# Editing a nanobody against a TfoX N-terminal domain-containing protein

Target, a TfoX N-terminal domain-containing protein from Bacteroidota: MTAAETQFDAMAQALEGAEDVTRGKLFGHPSLQVKGKAFALRYHDELVFKLGRSRVDDLLATHPEAVRFDPSGKGRAMKDWLHVPLSLGVDWLAWAESARKFVHDHA

Starting nanobody, numbered sequentially along the chain: QVQLVESGGGSVQAGGSLRLSCAASGQTFSIKSMGWFRQAPGKEREGVAALNLVSGSTYYADSVKGRFTVSLDNAKNTVYLQMNSLKPEDTALYYCAADTLDINDLEYIELFEYWGQGTQVTVSA

The two are predicted to dock like this:
Amino acid sequence: MTAAETQFDAMAQALEGAEDVTRGKLFGHPSLQVKGKAFALRYHDELVFKLGRSRVDDLLATHPEAVRFDPSGKGRAMKDWLHVPLSLGVDWLAWAESARKFVHDHA
Amino acid sequence: QVQLVESGGGSVQAGGSLRLSCAASGQTFSIKSMGWFRQAPGKEREGVAALNLVSGSTYYADSVKGRFTVSLDNAKNTVYLQMNSLKPEDTALYYCAADTLDINDLEYIELFEYWGQGTQVTVSA
């Protein structure tokens, strides 16, 4: 298993205890969903979180290794989604819960 | 390289029905999502309905749920939008769109790469 697979599975196991979190797919990639809408995604060997535009903008200013998520690779990056290399070494579960709350509150 | 051609637009009285068609040609084997979008004069383009071609799942805007149905004819590479119980507020230019991602919600409208030129739907009171 890759480091991203391991971290994604850890987040999933921690959050699936919540009644409204399920596994699914988004753009063919494994995702965690709340109310049927994805909030976190394993994109190849990296992680992606729907944190909302304001939070994404703030995090891009302080984390130069992160980028807006561009699932097609064709310059159509998504404003609410942050694409994060595992080398960033953040509290992944805290970020996953923040994303879950954002998507839950805006669903 | 995908080409999309809409047809079936026209004028109808409120309460009536229309069926739009969107024929896809070119490198269609790569298409994983198709959808219908509309734009009324002076308004932003909005998602109407979408079909995830991988899962077969369909998605609808709240304003059209129960009235509109999206479907696929795989053999013809054609997506349809059946519009029933039409209202004057449904008047718009209707676009077909397609993408290589398996899109599963209308909120991802900015991801659609291929677009048709649109077909006009006019609903009179």
């Amino acid at each position: 298993m890759t480091a991203a697979e391991t971290q994604f599975d850890a987040m999933a196991q921690a959050l699936e205890g919540a009644e409204d979190v399920t596994r699914g797919k988004l753009f063919g990639h494994p995702s965690l969903q709340v109310k049927g809408k994805a909030f976190a995604l394993r994109y190849h060997d990296e992680l992606v979180f729907k944190l909302g535009r304001s939070r994404v903008d703030d995090l891009l200013a302080t984390h130069p290794e992160a980028v807006r998520f561009d699932p097609s690779g064709k310059g159509r990056a998504m404003k609410d989604w942050l694409h994060v290399p595992l080398s960033l070494g953040v509290d992944w579960l805290a970020w996953a819960e923040s994303a879950r709350k954002f998507v839950h509150d805006h669903a | 390289q995908v080409q999309l051609v809409e047809s079936g637009g026209g004028s109808v009285q409120a309460g009536g029905s229309l069926r739009l068609s969107c024929a896809a040609s070119g490198q269609t084997f790569s298409i994983k999502s198709m959808g219908w979008f509309r734009q009324a004069p002076g308004k932003e383009r909005e998602g109407v309905a979408a079909l995830n071609l991988v899962s077969g799942s369909t998605y609808y805007a709240d304003s059209v749920k129960g009235r509109f149905t999206v479907s696929l004819d795989n053999a013809k590479n054609t997506v349809y939008l059946q519009m029933n119980s039409l209202k004057p507020e449904d008047t718009a230019l209707y676009y077909c769109a397609a993408d290589t991602l398996d899109i599963n919600d209308l909120e991802y409208i900015e991801l659609f790469e291929y677009w048709g030129q649109g077909t006009q739907v006019t609903v009179s009171a």

Nothing here is measured: all structures and effects on binding are computed predictions.

## Variant 1

Q: Up, down or flat: where does N104H+Y108G send predicted binding?

A: Down, so the starting design remains the parent. In the binder's CDR3 loop, N104 only grazes target K25 and L26, while Y108 rests against target L26, F27 and M78. The variant has no reliable pose. Glycine removes the ring from that hydrophobic patch, a likely cost, though histidine may contribute.

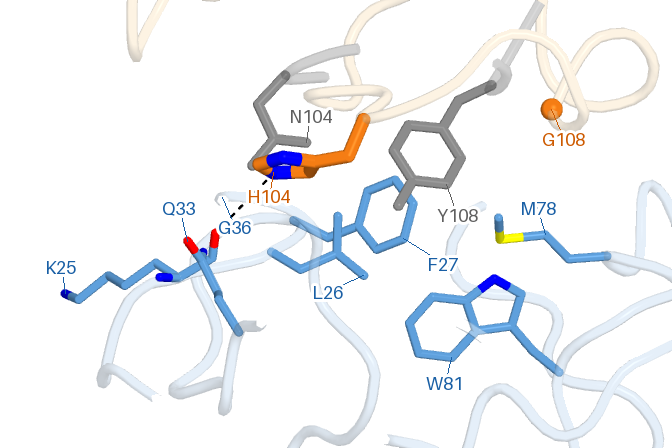
N104H+Y108G near target K25, L26, F27 and M78, with old side chains gray, new ones orange and target residues blue. These views use one predicted model apiece and draw its polar contacts as dashes; only those that persist from model to model count as bonds in the text.

## Variant 2

Q: What is the predicted binding outcome of L101F+N104D?

A: A large improvement, and this becomes the parent. F101 touches the same target residues as leucine: F27, P71 and S72. D104 now lies against target L26 and K37 and hydrogen-bonds to the A38 backbone. Binder Y108 gains a hydrogen bond to target K50, although binder D99 and E113 lose their salt bridges to target R76. An acid beside a lysine plausibly helps, but neither edit is tested alone.

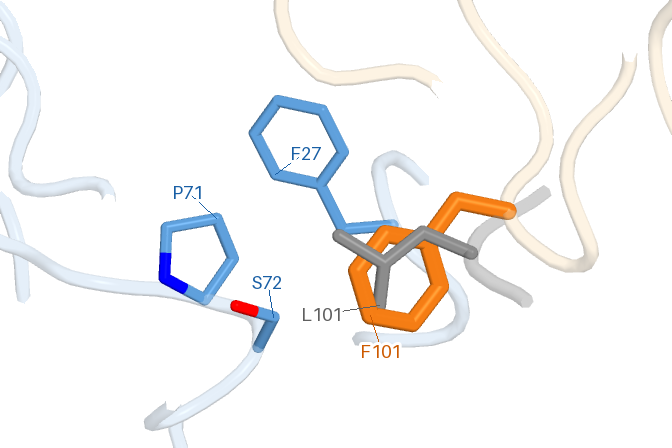
L101F beside target F27, P71 and S72.

## Variant 3

Q: Should F101L+L111N count as a predicted gain-of-binding variant?

A: No, it is predicted to lose binding, and the parent stays. Position 101 keeps its partners. N111 retains the backbone hydrogen bond to target R76 but loses leucine's contact with target M78. Binder Y108 also lets go of target L26 and K50, while binder D99 regains target R76. A small polar side chain at 111 probably covers the methionine poorly.

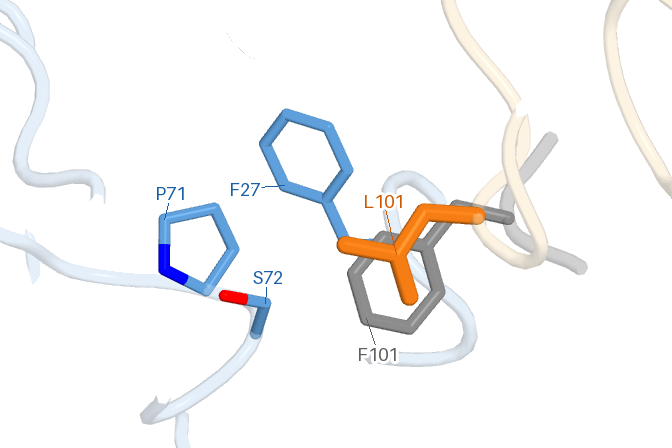
F101L beside target F27, P71 and S72.

## Variant 4

Q: Could you tell me whether E107I+Y108L improves predicted affinity?

A: No, predicted affinity drops sharply, and the edits are discarded. In the parent, E107 forms a salt bridge with target K50, despite sitting near the like-charged target D80. Y108 hydrogen-bonds to target K50 and W81. Isoleucine and leucine can supply none of these polar links, which may explain why no dependable pose emerges.

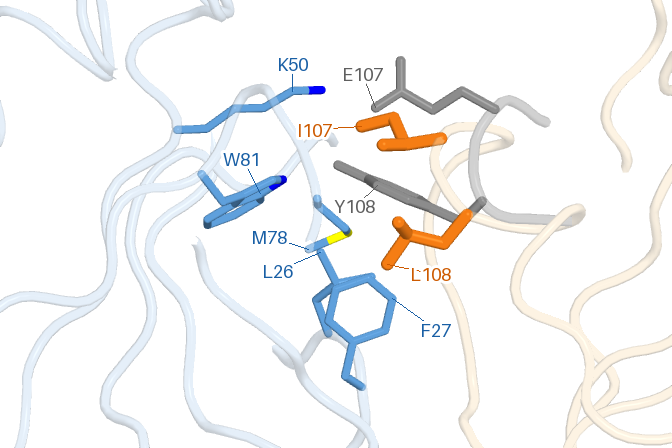
E107I+Y108L overlaid on the parent's pose, with target L26, F27, K50, M78 and W81.

## Variant 5

Q: Does D102E+Y108W move predicted binding up, down or not at all?

A: Far down, so the parent stands. D102 hydrogen-bonds to the backbone of target F27 and G28, whereas the longer E102 only brushes L26 and F27. W108 adds contact with target F69 but lacks tyrosine's hydrogen bonds to K50 and W81. The binder shifts, drawing its F101 off target P71 and S72 and bringing its R45 near the like-charged target R76. Extra bulk seems a poor trade for well-placed hydrogen bonds.

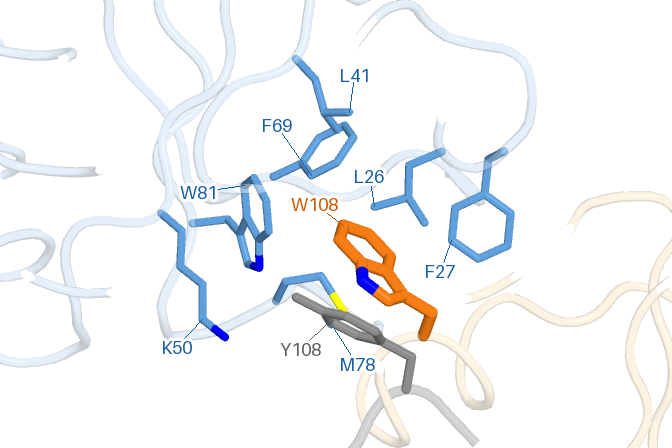
Y108W among target L26, F27, K50, F69, M78 and W81.

## Variant 6

Q: What outcome is predicted for binding with E110M+L111W?

A: An improvement, making this the new parent. Position 110 has no lasting target contact before or after. W111 keeps leucine's contacts with target R76 and M78, reaches P71 and adds a hydrogen bond to the R76 backbone. Binder D99 and E113 recover their salt bridges to that arginine. The broad indole ring is the likelier contributor, though removing the charge at 110 could matter too.

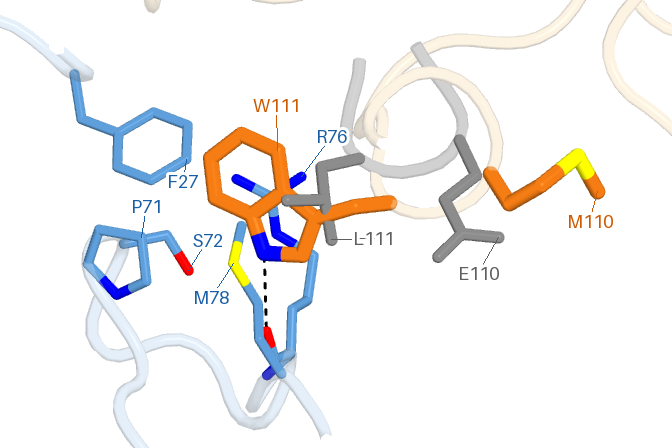
E110M+L111W, with target F27, P71, S72, R76 and M78.

## Variant 7

Q: Is F101Y+D105N expected to be a gain-of-binding variant?

A: No, it loses heavily in the prediction and is set aside. F101 sits against target F27, P71 and S72, and D105 forms a salt bridge with target K37. The variant cannot be placed reliably. Asparagine removes the charge that pairs with the lysine, and tyrosine's hydroxyl may crowd its site; either could be responsible.

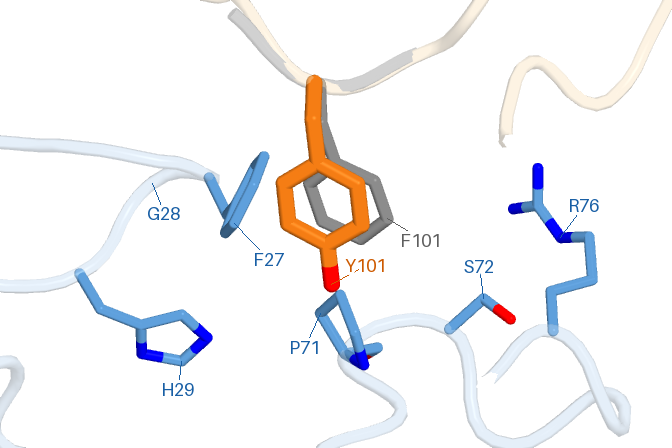
F101Y overlaid on the parent's pose, near target F27, P71 and S72.

## Variant 8

Q: Would you say that T100D+F101L improves modelled affinity?

A: Yes, modelled affinity improves, and both edits carry forward. T100 has no consistent target partner, whereas D100 forms a salt bridge with target K74. L101 covers target F27, P71 and S72 as phenylalanine does, and binder D102 shifts its packing from target L26 to F27. The new charge pair is the plausible gain. F101L also appears in variant 3, so its effect is best judged alongside the edit that accompanies it.

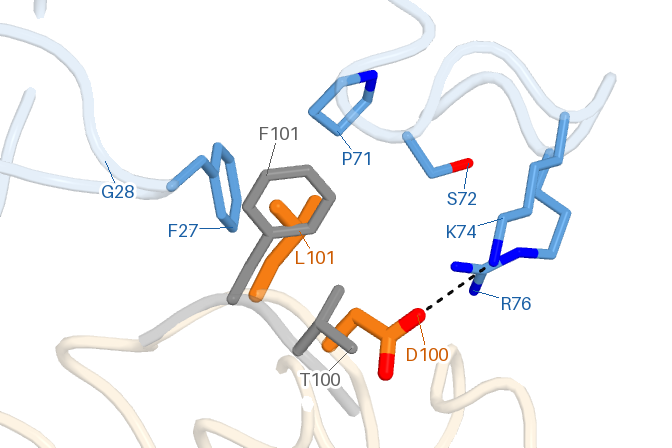
T100D+F101L near target F27, P71, S72 and K74.

## Variant 9

Q: Up, down or flat: how does D104Q+Y108N affect computed binding?

A: Steeply down, leaving the parent in place. D104 nestles against target L26 and K37 and bonds to the A38 backbone, while Y108 covers target F27 and M78. No trustworthy pose remains. Glutamine is longer than aspartate and neutral, and asparagine is probably too short to stand in for the ring and its hydroxyl.

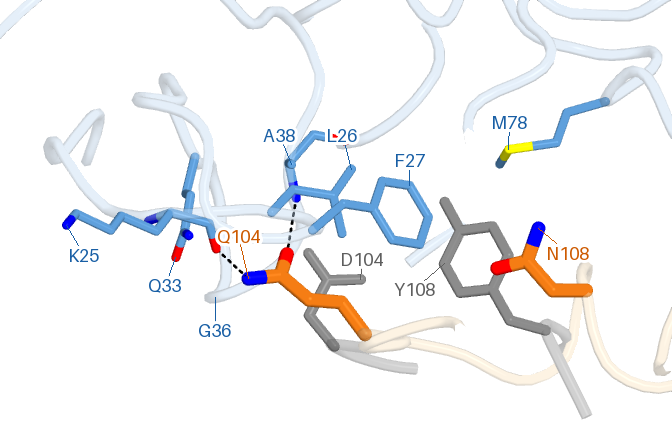
D104Q+Y108N near target L26, F27, A38 and M78.

## Variant 10

Q: What is the expected binding outcome of D105W+F112Y?

A: A large reduction, so neither edit is kept. D105 lies against target K37 and pairs with its charge, while F112 only skims target R76. The variant's placement is uncertain. As in variant 7, position 105 loses its acid, which suggests that the salt bridge matters, though F112Y may also cost something.

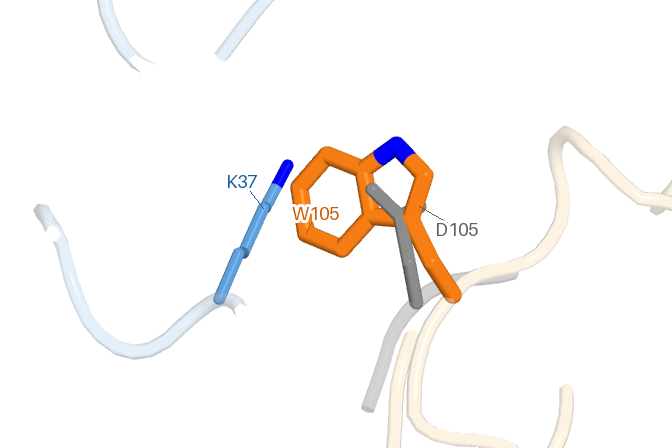
D105W overlaid on the parent's pose, beside target K37.

## Variant 11

Q: Should D104G+F112Y be considered a gain-of-binding variant in the prediction?

A: No, predicted binding falls a long way, and the parent is unchanged. Glycine removes the side chain that meets target L26 and K37 and may loosen the loop near target A38. F112 has only a glancing contact with target R76 to lose. Without a reliable pose, position 104 is the stronger suspect, but not a proven one.

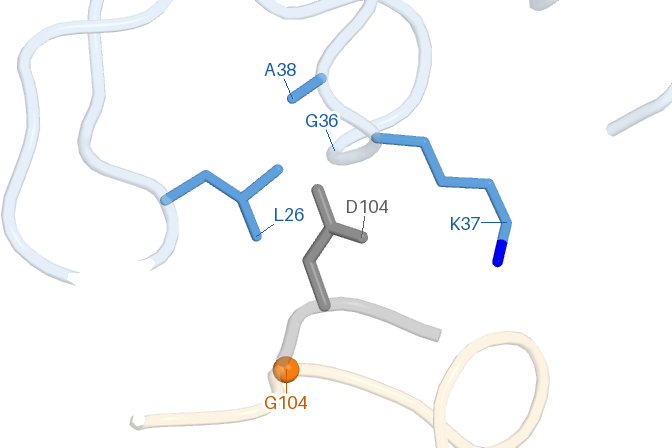
D104G near target L26, G36, K37 and A38.

## Variant 12

Q: Can you tell me whether L101M+Y108M raises predicted affinity?

A: No, predicted affinity drops greatly, and the parent is retained. L101 leans on target F27, P71 and S72, and Y108 combines packing with hydrogen bonds to target K50 and W81. The variant settles into no convincing pose. Methionine is hydrophobic but flexible and has no hydroxyl, so it probably replaces only part of what tyrosine provides.

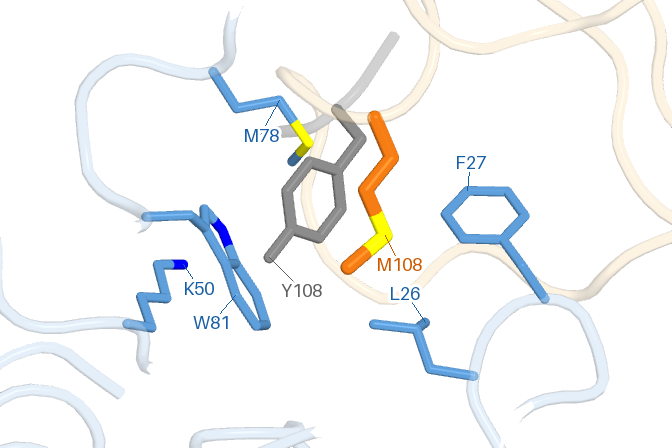
Y108M among target L26, F27, K50, M78 and W81.

## Variant 13

Q: Is predicted binding up, down or flat with D99Q+Y108W?

A: Far down, and the edits are dropped. Glutamine cannot reproduce D99's salt bridge to target R76, and tryptophan removes the hydroxyl from Y108's site beside target K50 and W81. No reliable pose is found. Variant 2 improves despite losing the D99 bridge, and variant 5 also fares badly with tryptophan, so suspicion leans toward position 108.

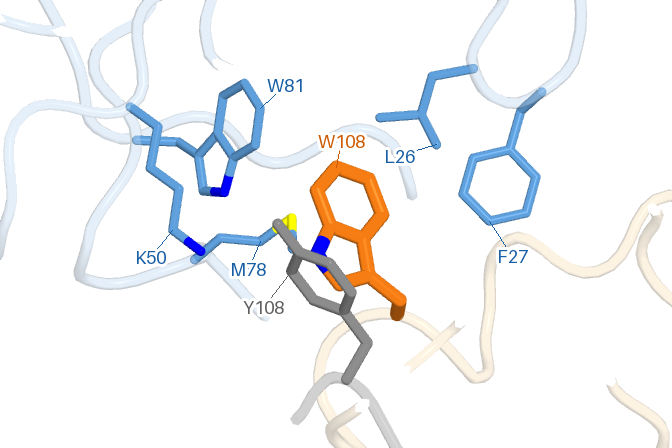
Y108W near target L26, F27, K50, M78 and W81.

## Variant 14

Q: What binding outcome is computed for D102N+D104S?

A: A large reduction, so the parent holds. D102 hydrogen-bonds to the target backbone at F27 and G28, and D104 does so at A38. Both replacements can form hydrogen bonds, yet the variant has no dependable pose. Polarity alone seems insufficient: aspartate's charge or geometry probably matters at one or both positions.

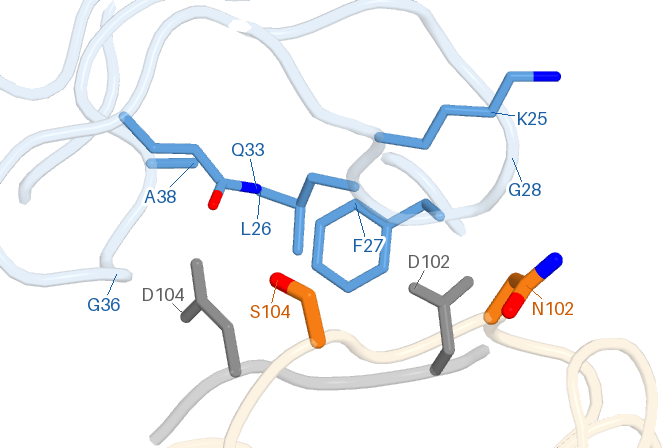
D102N+D104S near target L26, F27, G28 and A38.

## Variant 15

Q: Does D104L+D105S qualify as a predicted gain-of-binding variant?

A: No, it is predicted to lose much of its binding and is not kept. In the parent, both aspartates lie against target K37, with D105 forming the salt bridge. Leucine and serine remove the negative charge around this lysine, a plausible reason why the variant cannot be positioned with confidence.

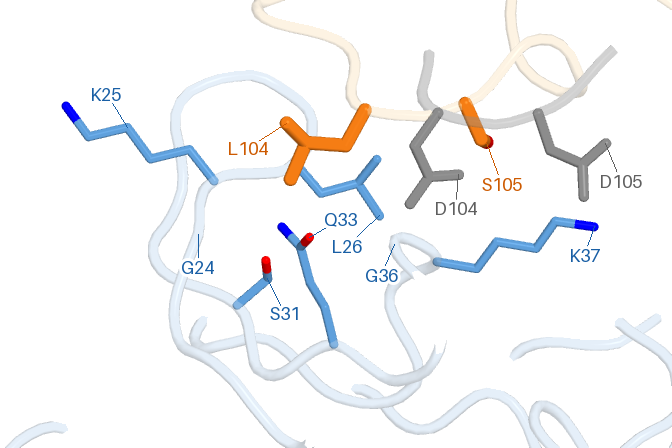
D104L+D105S near target K25, L26, G36 and K37.

## Variant 16

Q: Could you say whether D104G+Y114N improves computed affinity?

A: No, computed affinity drops steeply, and the parent stays. D104 engages target L26, K37 and A38, whereas Y114 only brushes target K74. The variant's pose is unreliable. D104G now fares badly alongside different peripheral edits, here and in variant 11, which strengthens the inference that the aspartate matters.

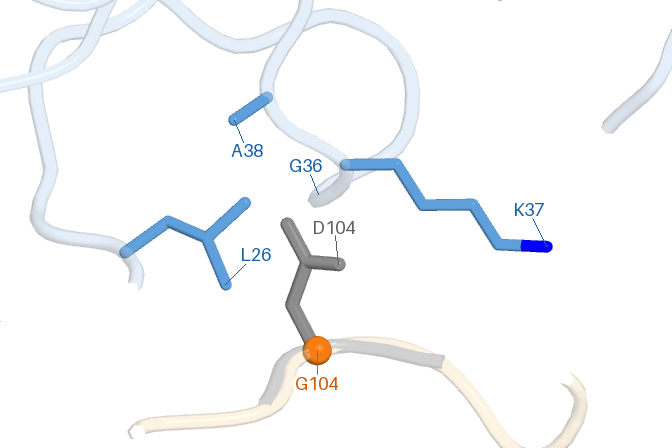
D104G overlaid on the parent's pose, near target L26, G36, K37 and A38.

## What the predictions favor

The best design is variant 8, which carries T100D+N104D+E110M+L111W relative to the start. Its predicted binding is far better than the starting design's, and its interface is modelled with confidence.

Best design: QVQLVESGGGSVQAGGSLRLSCAASGQTFSIKSMGWFRQAPGKEREGVAALNLVSGSTYYADSVKGRFTVSLDNAKNTVYLQMNSLKPEDTALYYCAADDLDIDDLEYIMWFEYWGQGTQVTVSA

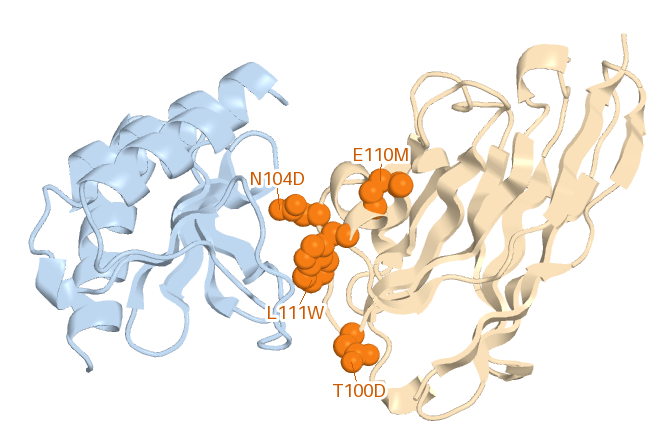
The whole final complex, with the target pale blue, the binder pale orange and side chains that differ from the start as orange spheres.

The predictions favor a CDR3 that covers the hydrophobic patch around target F27, P71 and M78. Binder position 101 suits leucine or phenylalanine. Position 108 favors tyrosine, which packs while hydrogen-bonding to target K50 and W81. Position 111 appears to suit tryptophan, spanning target P71, S72, R76 and M78.

Around that patch, the predictions favor acids facing the target's basic residues: binder D99 with R76, D100 with K74, D105 with K37, E107 with K50, and E113 with both K74 and R76. Short aspartates at binder 102 and 104 hydrogen-bond to exposed target backbone at F27, G28 and A38.

Since the edits come in pairs, individual effects remain inferences. Still, the predictions argue against replacing Y108, even with another large hydrophobic residue, against lengthening or neutralizing D102, against giving up the aspartates at 104 and 105, and against a small polar side chain at 111.